# Side-chain changes in a nanobody against a bacterial anti-anti-sigma factor

The surface covered by this nanobody ran across several strands of a bacterial anti-anti-sigma factor and onto the neighbouring loops and helices. It mixed aliphatic and aromatic side chains with polar and charged ones. All structures and binding effects described here were predicted by computation, and none was measured in the laboratory.

Target sequence: MGVPLIEHDRYLLVPIQSRLTDTELSELRAALLRWVREQHPRGVMIDVTLLDVLDAYAVRTLSDVGHWARLGGAPTVVVGIRSEVAQAMDRFGLAFEEVATAPNWAEGLRVLAESA

Starting nanobody sequence: QVQLVESGGGLVQAGGSLRLSCAASGFTFDIEMVWWYRQAPGKEREWVAAILPDGGITWYADSVKGRFTISRDNAKNTVYLQMNSLKPEDTAVYYCNVRVNVSPDDVDAYWGQGTQVTVSA

Co-folded model of the target and the binder:
């Protein structure tokens, strides 16, 4: 899998490098939820700054991660949704469910710390 | 305007070493993480290494761990990638990347033009 999974201060950090296929997204979801179950991180941060589009399947899949990770004790934040991407999401009626959003890593970590 | 300029690439034989530099300007360098990525012909861009603003914590992709070292000199607004024990599979264009807030609620990603690294057998 091409998406690195980085541990920092018991947070799971997930910098997505490029647009993922639906299959790759499903595999990422499975890997993230396995990590949450096995390692019990303080939270999950998913960085999408390098993505120029987030389609319906991506938004749903990452929201599902947030839902199940929270039930496993790990809040989830998505960081780096660029303004052009956010505008496109709004035009298509897409919104993240069950996950917080933040502009960058620093704010994302603050959100996770407050949610814990 | 944010600018990143990579340098230090070249042709090297397997087992050799290169040191890449990424010179940065147009943003507050010492508060931003810096990332190295690489892209081989016909392949997706892949992450190589990352470093915190103060240089205290570094991360590496498994494929380069133990061989590559990322460091930074904030006085010179420069990040380095020391590449040792190079392999033909390290052949790629290497890019540095920063993710900088353009406003309190908005972030953008900036890339350099890249520097070519070619490792011959």
């Amino acid at each position: 899998m091409g998406v690195p999974l980085i541990e920092h201060d018991r947070y799971l950090l997930v910098p997505i490098q490029s647009r993922l296929t639906d299959t790759e997204l499903s595999e990422l979801r499975a890997a993230l939820l396995r990590w949450v179950r096995e390692q019990h991180p303080r939270g999950v941060m998913i960085d999408v700054t390098l993505l120029d589009v987030l389609d319906a399947y991506a938004v749903r899949t990452l929201s599902d991660v947030g839902h199940w990770a929270r039930l496993g004790g790990a809040p989830t934040v998505v960081v780096g949704i660029r303004s052009e991407v956010a505008q496109a999401m709004d035009r298509f009626g897409l919104a993240f469910e069950e996950v917080a959003t933040a502009p960058n890593w620093a704010e994302g970590l603050r959100v996770l710390a407050e949610s814990a | 305007q944010v600018q990143l300029v990579e340098s230090g690439g070249g042709l090297v034989q397997a087992g050799g070493s290169l040191r890449l530099s990424c010179a940065a300007s147009g943003f507050t360098f010492d508060i931003e993480m810096v990332w190295w990525y690489r892209q081989a012909p016909g392949k997706e861009r892949e992450w190589v290494a990352a470093i915190l603003p103060d240089g205290g914590i570094t991360w590496y992709a498994d494929s380069v761990k133990g061989r590559f070292t990322i460091s930074r000199d904030n006085a010179k607004n420069t990040v380095y990638l020391q590449m040792n024990s190079l392999k033909p599979e390290d052949t790629a264009v290497y890019y540095c990347n920063v993710r900088v807030n353009v406003s309190p609620d908005d972030v953008d990603a900036y890339w350099g033009q890249g520097t070519q690294v070619t490792v011959s057998a």

Residues are numbered sequentially along each chain, without an antibody numbering scheme, and all changes refer to the binder. Each variant was built on and compared with the baseline, the best design up to that point, which was initially the starting nanobody.

## R99K

With R99K, the binder likely ranked below the baseline. R99, in CDR3, had formed a salt bridge with the target's D47 while lying against its T49 and L50. The lysine variant could not be placed on the target with confidence. Lysine retains the positive charge, so the result suggested a need for arginine's reach or its flat guanidinium group, which can donate several hydrogen bonds.

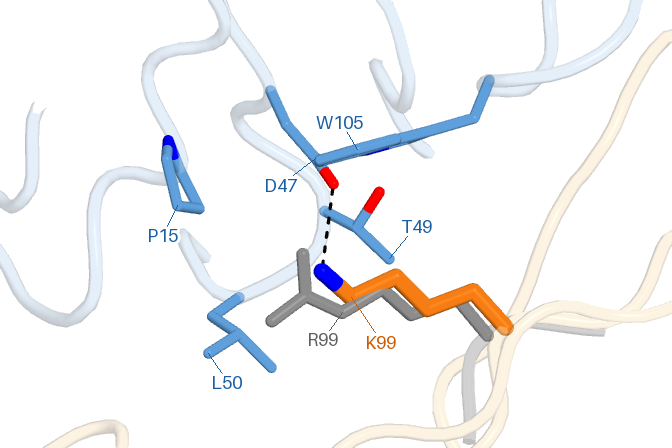
R99K is shown near the target's D47, T49 and L50, with the old side chain in gray, the new one in orange and target residues in blue. In every panel, a dashed line is a polar contact in that particular model; the discussion ignores those that don't recur across predictions.

## W59N, N101Y and A109W

When W59N, N101Y and A109W were introduced together, predicted binding declined. W59 in CDR2 had rested on the target's I6 and H8, while in CDR3 N101 had hydrogen-bonded to the target's N104 and A109 had grazed its T49, L50 and R82. No reliable complex emerged. The variant removed one aromatic contact and added two bulky rings elsewhere, and these effects could not be separated.

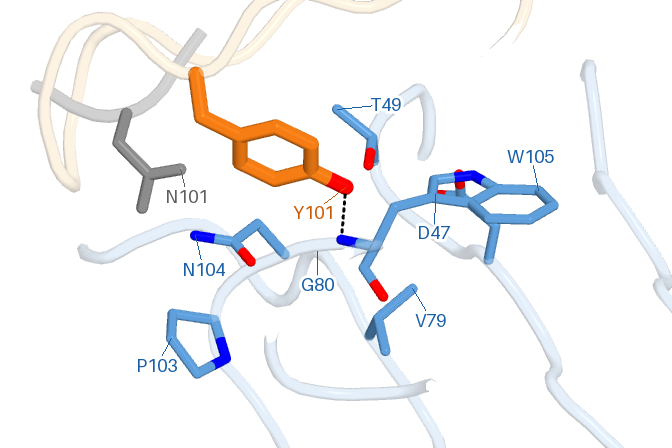
N101Y is shown with the target's P103, N104 and W105 among the surrounding residues.

## N101G

For this binder, N101G was predicted to hinder binding. The asparagine had both touched and hydrogen-bonded to the target's N104, a natural pairing of two amides. With glycine the binding mode became uncertain. Losing that polar partner, loosening the CDR3 backbone, or both could have been responsible.

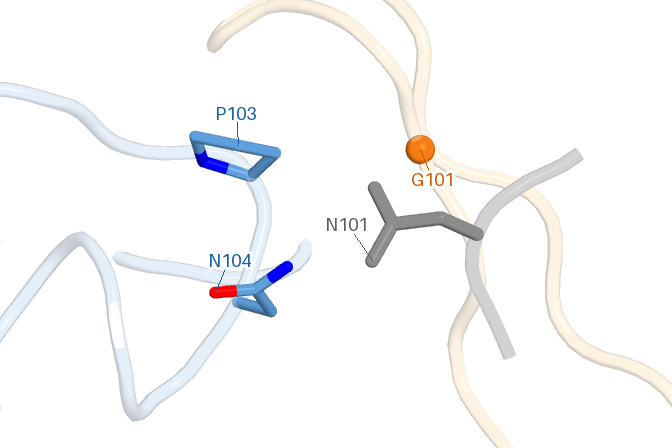
N101G is shown beside the target's P103 and N104.

## N97W

With N97W, the binder was expected to rank below the baseline. N97, at the base of CDR3, had made only marginal contact with the target's L50. Although tryptophan can pair well with leucine, the variant had no dependable docked structure, perhaps because the site was poorly suited to a much larger residue.

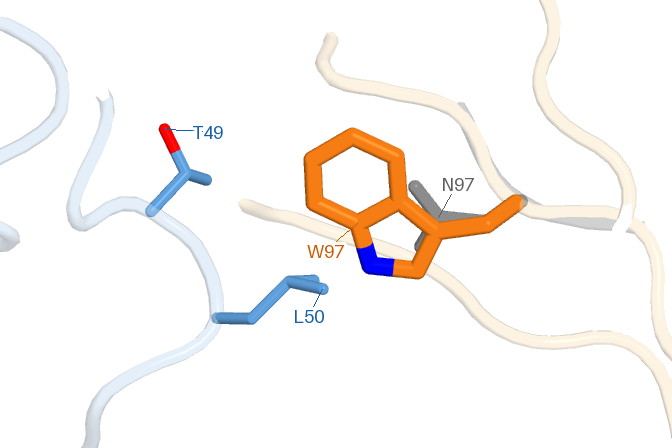
N97W is shown near the target's T49 and L50, with the variant laid onto the earlier design's pose.

## V107F

When V107F was introduced into the baseline, modelled binding weakened. V107 in CDR3 had nestled among the target's T49, G80 and P103, whereas the phenylalanine variant found no convincing position. Both residues are hydrophobic, which suggested that this spot suited valine's compact, branched shape better than an aromatic ring.

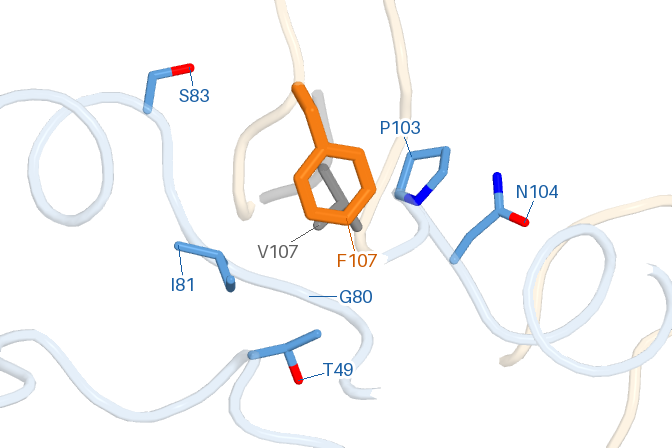
V107F is shown among target residues including T49, G80 and P103.

## W35K

W35K was predicted to impair binding. W35 in CDR1 had lain against the target's P15 and W105, two ring-shaped side chains well matched to a broad indole. The lysine variant's placement was unresolved. A flexible, charged chain was probably a poor substitute on this largely nonpolar patch.

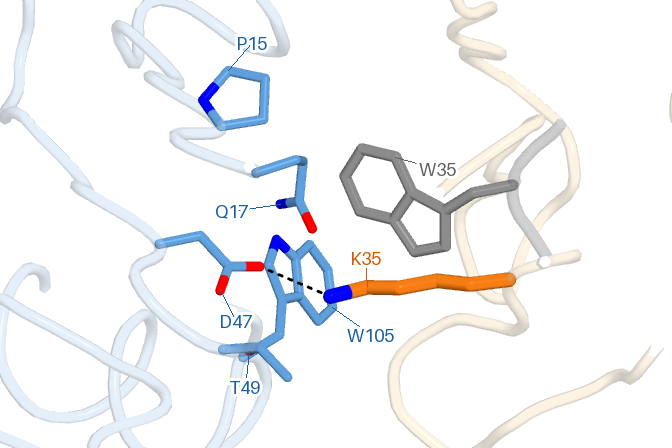
W35K is shown near the target's P15, D47 and W105.

## A109E

With A109E, the binder likely fell behind the baseline. The CDR3 alanine had only brushed the target's T49, L50 and R82. Glutamate could in principle have paired with that arginine, but no trustworthy complex was obtained. The nearby opposite charge apparently did not compensate for placing a longer, polar side chain here.

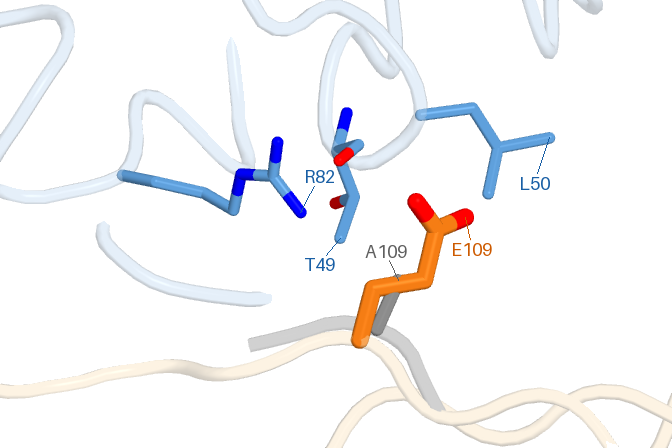
A109E is shown near the target's T49, L50 and R82, with the variant laid onto the earlier design's pose.

## R99N

When R99N was introduced, computed binding declined. Asparagine has neither the charge that R99 had offered the target's D47 nor the long stem available to lie along its T49 and L50, and the variant did not dock reliably. Together with R99K, this pointed to a preference for arginine's particular combination of charge, length and shape.

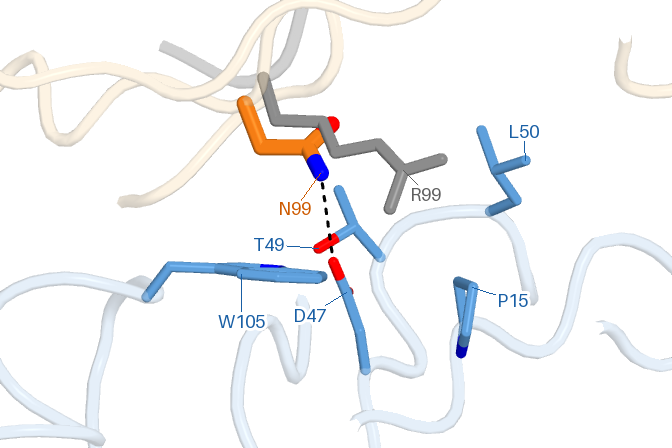
R99N is shown near the target's D47, T49 and L50.

## W35Y

For this binder, W35Y was expected to hinder binding. Tyrosine kept an aromatic ring where W35 had met the target's P15 and W105, yet the arrangement of the complex became uncertain. Aromatic character alone therefore seemed insufficient, and the larger surface of the indole probably mattered.

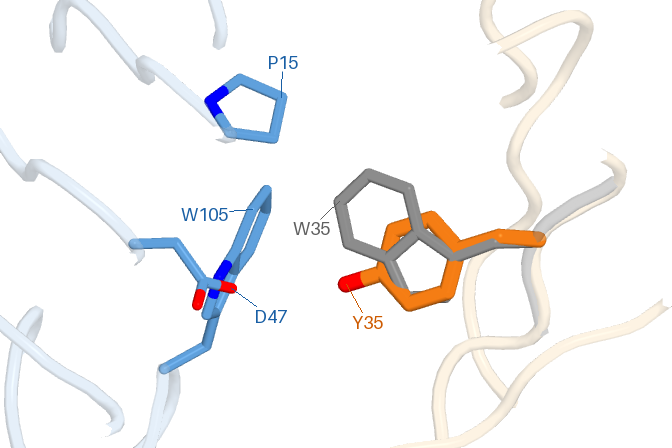
W35Y is shown near the target's P15, D47 and W105, with the variant laid onto the earlier design's pose.

## N97L

With N97L, the binder was predicted to rank below the baseline. Leucine is close to asparagine in size and might have strengthened the faint contact with the target's L50, but the variant had no well-defined binding mode. Bulk alone could thus not account for the results at this position. The amide may have helped to organize the binder's own loop.

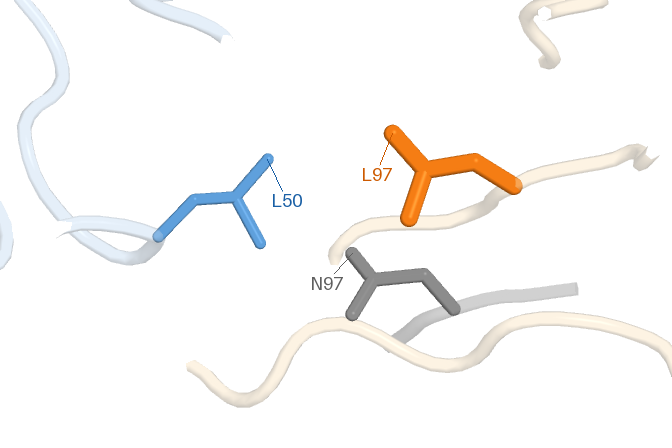
N97L is shown beside the target's L50.

## L52I, I57L and P104L

When L52I, I57L and P104L were combined in the baseline, predicted binding dropped. In CDR2, I57 had rested against the target's H8 and L52 had just reached it. The binder's P104, in CDR3, had lightly touched the target's P103. The variant could not be positioned reliably. Altered branching beside the histidine and loss of proline's rigidity were both plausible causes, and no single change could be blamed.

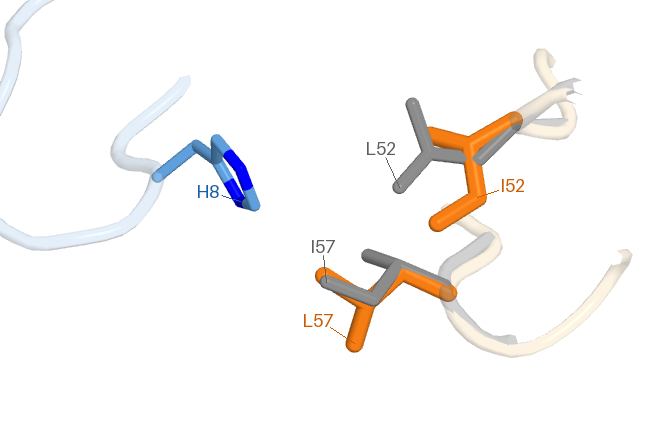
L52I and I57L are shown beside the target's H8, with the variant laid onto the earlier design's pose.

## N97R

N97R was computed to be unfavourable for binding. It put a long, charged side chain where asparagine had skimmed the target's L50, and no credible complex resulted. Aromatic, aliphatic and basic replacements had now all fared worse. The slight target contact did not explain this sensitivity, which might have reflected a structural role within the nanobody.

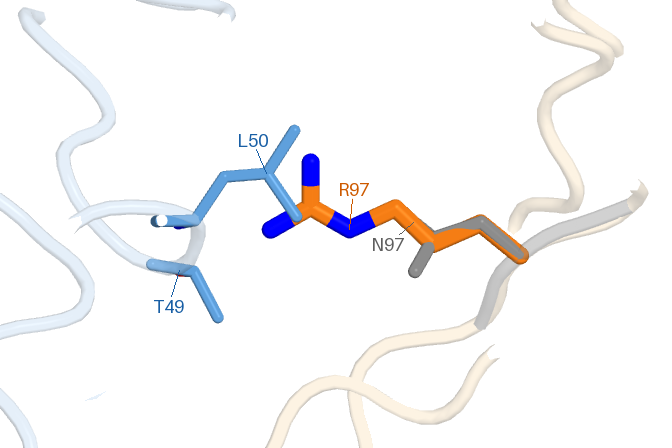
N97R is shown near the target's T49 and L50, with the variant laid onto the earlier design's pose.

## A109Q

With A109Q, the binder likely ranked lower than the baseline. Glutamine replaced the alanine at the fringe of the target's T49, L50 and R82, leaving the docking uncertain. Because this neutral counterpart of glutamate also fared worse, negative charge was unlikely to be the whole explanation for A109E. A small side chain seemed preferable.

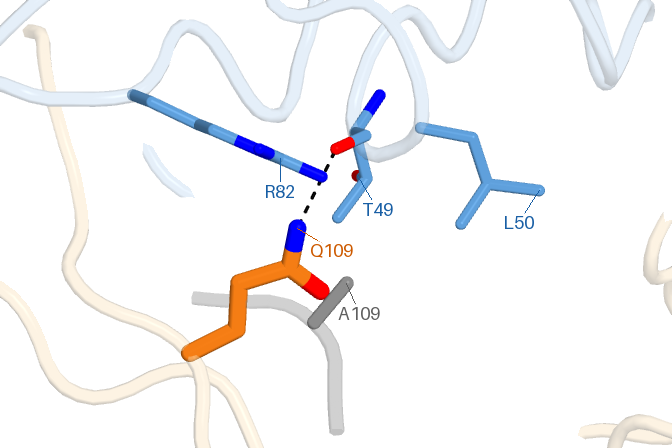
A109Q is shown near the target's T49, L50 and R82.

## D108A

When D108A was introduced into the baseline, predicted binding improved. D108 in CDR3 had formed a salt bridge with the target's R82, whereas alanine made only glancing contact with the target's T49. These contacts did not explain the gain, although an exposed salt bridge can contribute little once the cost of displacing water is paid. This variant became the new baseline.

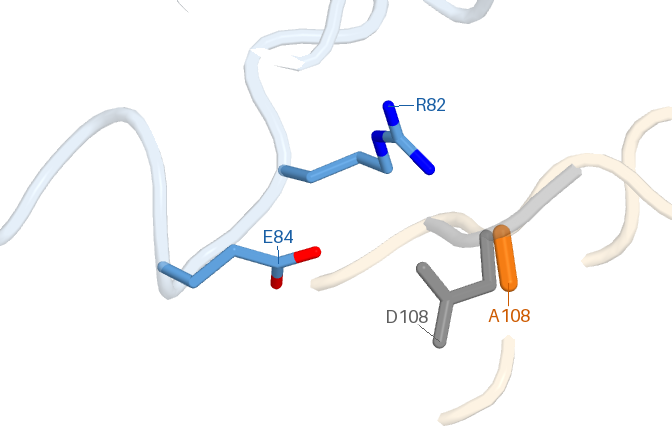
D108A is shown near the target's R82 and E84.

## V107T

For this binder, V107T was predicted to hinder binding severely. In the baseline, which now carried D108A, V107 sat against the target's T49 and G80. Threonine has nearly the same shape but exchanges a methyl group for a hydroxyl, and the variant lacked a dependable bound structure. Taken with V107F, this implied that the site called for a residue both compact and nonpolar.

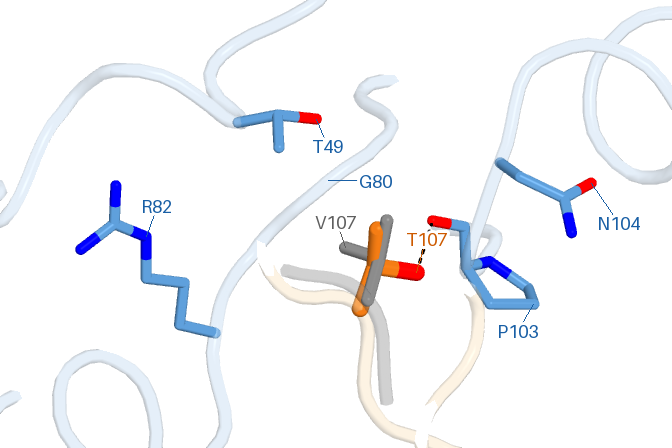
V107T is shown among target residues including T49, G80 and P103.

## P104G

With P104G, the binder was expected to rank below the baseline. The binder's P104 had been in only slight contact with the target's P103, yet with glycine the complex was no longer well determined. Proline restricts the backbone and glycine frees it, so a less ordered CDR3 was a more plausible cause than the loss of that contact.

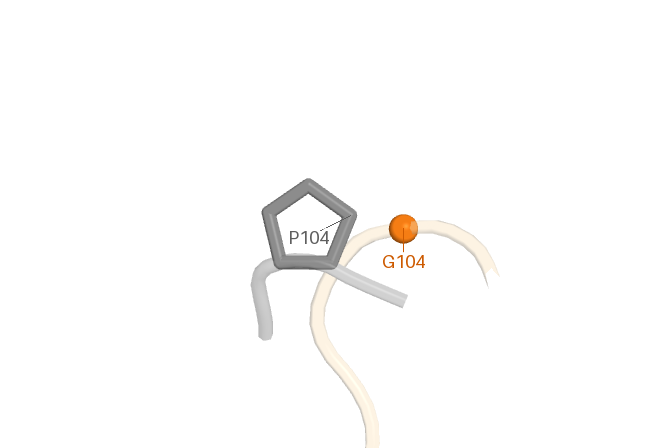
P104G is shown with no target residue close enough to be drawn.

## E32D

When E32D was introduced into the baseline, predicted binding improved greatly. E32 in CDR1 had made no consistent contact with the target, whereas the shorter aspartate settled against the target's N104. Elsewhere, the binder's W59 gained contacts with the target's L13 and W105. The binder's N101 stopped nestling against the target's N104, and its V107 lost contact with the target's T49.

Since the charge was unchanged, the benefit probably came from the shorter side chain and a reseating of the interface. E32D was carried forward alongside D108A.

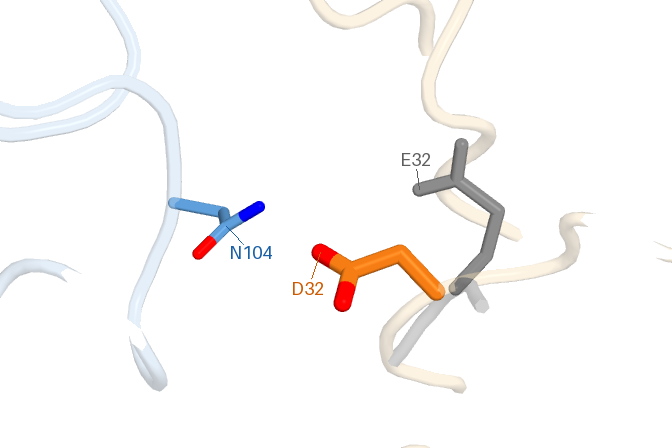
E32D is shown beside the target's N104, with the old binder laid onto the new pose.

## W35N

W35N was predicted to weaken binding sharply. A small polar amide replaced the indole that had covered the target's P15 and W105, and the variant could not be docked with any certainty. As with lysine and tyrosine, the likely shortcoming was too little flat, nonpolar surface for this patch.

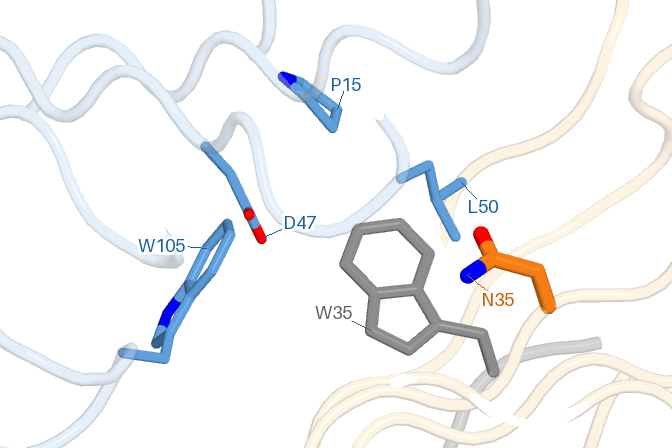
W35N is shown near target residues including P15 and W105.

## D30E, D106T and A108D

With D30E, D106T and A108D together, the binder was predicted to rank far above the baseline. Position 30 in CDR1 had no lasting target contact with either residue. D106 in CDR3 had hydrogen-bonded to the side chain and backbone of the target's S83, but had also lain near the like-charged E84. Threonine gave up those bonds and removed that charge while staying against the serine. A108 had no consistent contact in the baseline, and the restored aspartate hydrogen-bonded to the target's S83 instead of returning to its R82.

The binder's V107 gained backbone-to-backbone hydrogen bonds with the target's I81 and S83, along with a contact to its R82. In the framework and CDR2, respectively, Y37 lost contact with the target's Q17 and W59 with its I6. Relief of repulsion and closer backbone pairing offered a reasonable explanation, but no individual change could be credited. All three were retained.

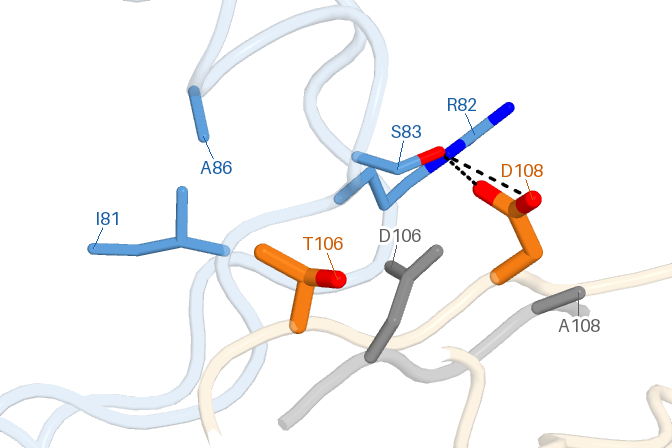
D106T and A108D are shown near the target's I81, R82, S83 and A86.

## The resulting design

This variant was the best design overall, with a confidently modelled interface and much better predicted binding than the starting nanobody. Because position 108 had returned to aspartate, the net changes were D30E, E32D and D106T.

Final nanobody sequence: QVQLVESGGGLVQAGGSLRLSCAASGFTFEIDMVWWYRQAPGKEREWVAAILPDGGITWYADSVKGRFTISRDNAKNTVYLQMNSLKPEDTAVYYCNVRVNVSPDTVDAYWGQGTQVTVSA

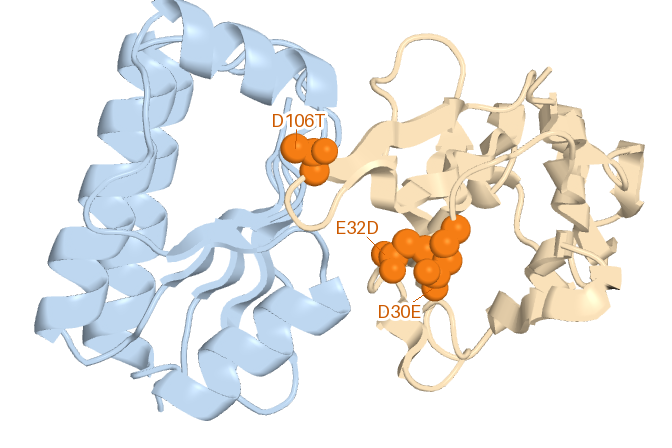
The whole final complex is shown with the target in pale blue, the binder in pale orange and the side chains that differ from the start as orange spheres.

## What the predictions favored on this target

The predictions favored tryptophan at binder position 35 over the target's P15 and W105, arginine at 99 against its D47 and T49, and a compact, nonpolar valine at 107 among its G80, R82 and P103. Even conservative replacements at these positions lowered predicted binding. At the target's N104, they favored short polar partners, aspartate at 32 and asparagine at 101.

Along the target's I81 to S83, the preferred arrangement combined backbone pairing through V107 with a neutral threonine at 106 and a hydrogen-bonding aspartate at 108. These side chains were introduced together, and alanine had been favored at 108 in an earlier context.

Other binder residues completed the modelled interface but were never changed individually. M33 met the target's W105, I57 its H8, and W59 its H8, L13 and W105. In the framework, Y37 and W111 covered the target's L50, W47 covered its P4 and I6, and both R45 and W47 hydrogen-bonded to its Q17.

The predictions argued against enlarging the binder's A109, replacing its N97, or putting glycine at 101 or 104, and tentatively against an acidic residue close to the target's E84. Overall, they favored preserving the closely fitted anchors and adjusting side-chain length and charge around them.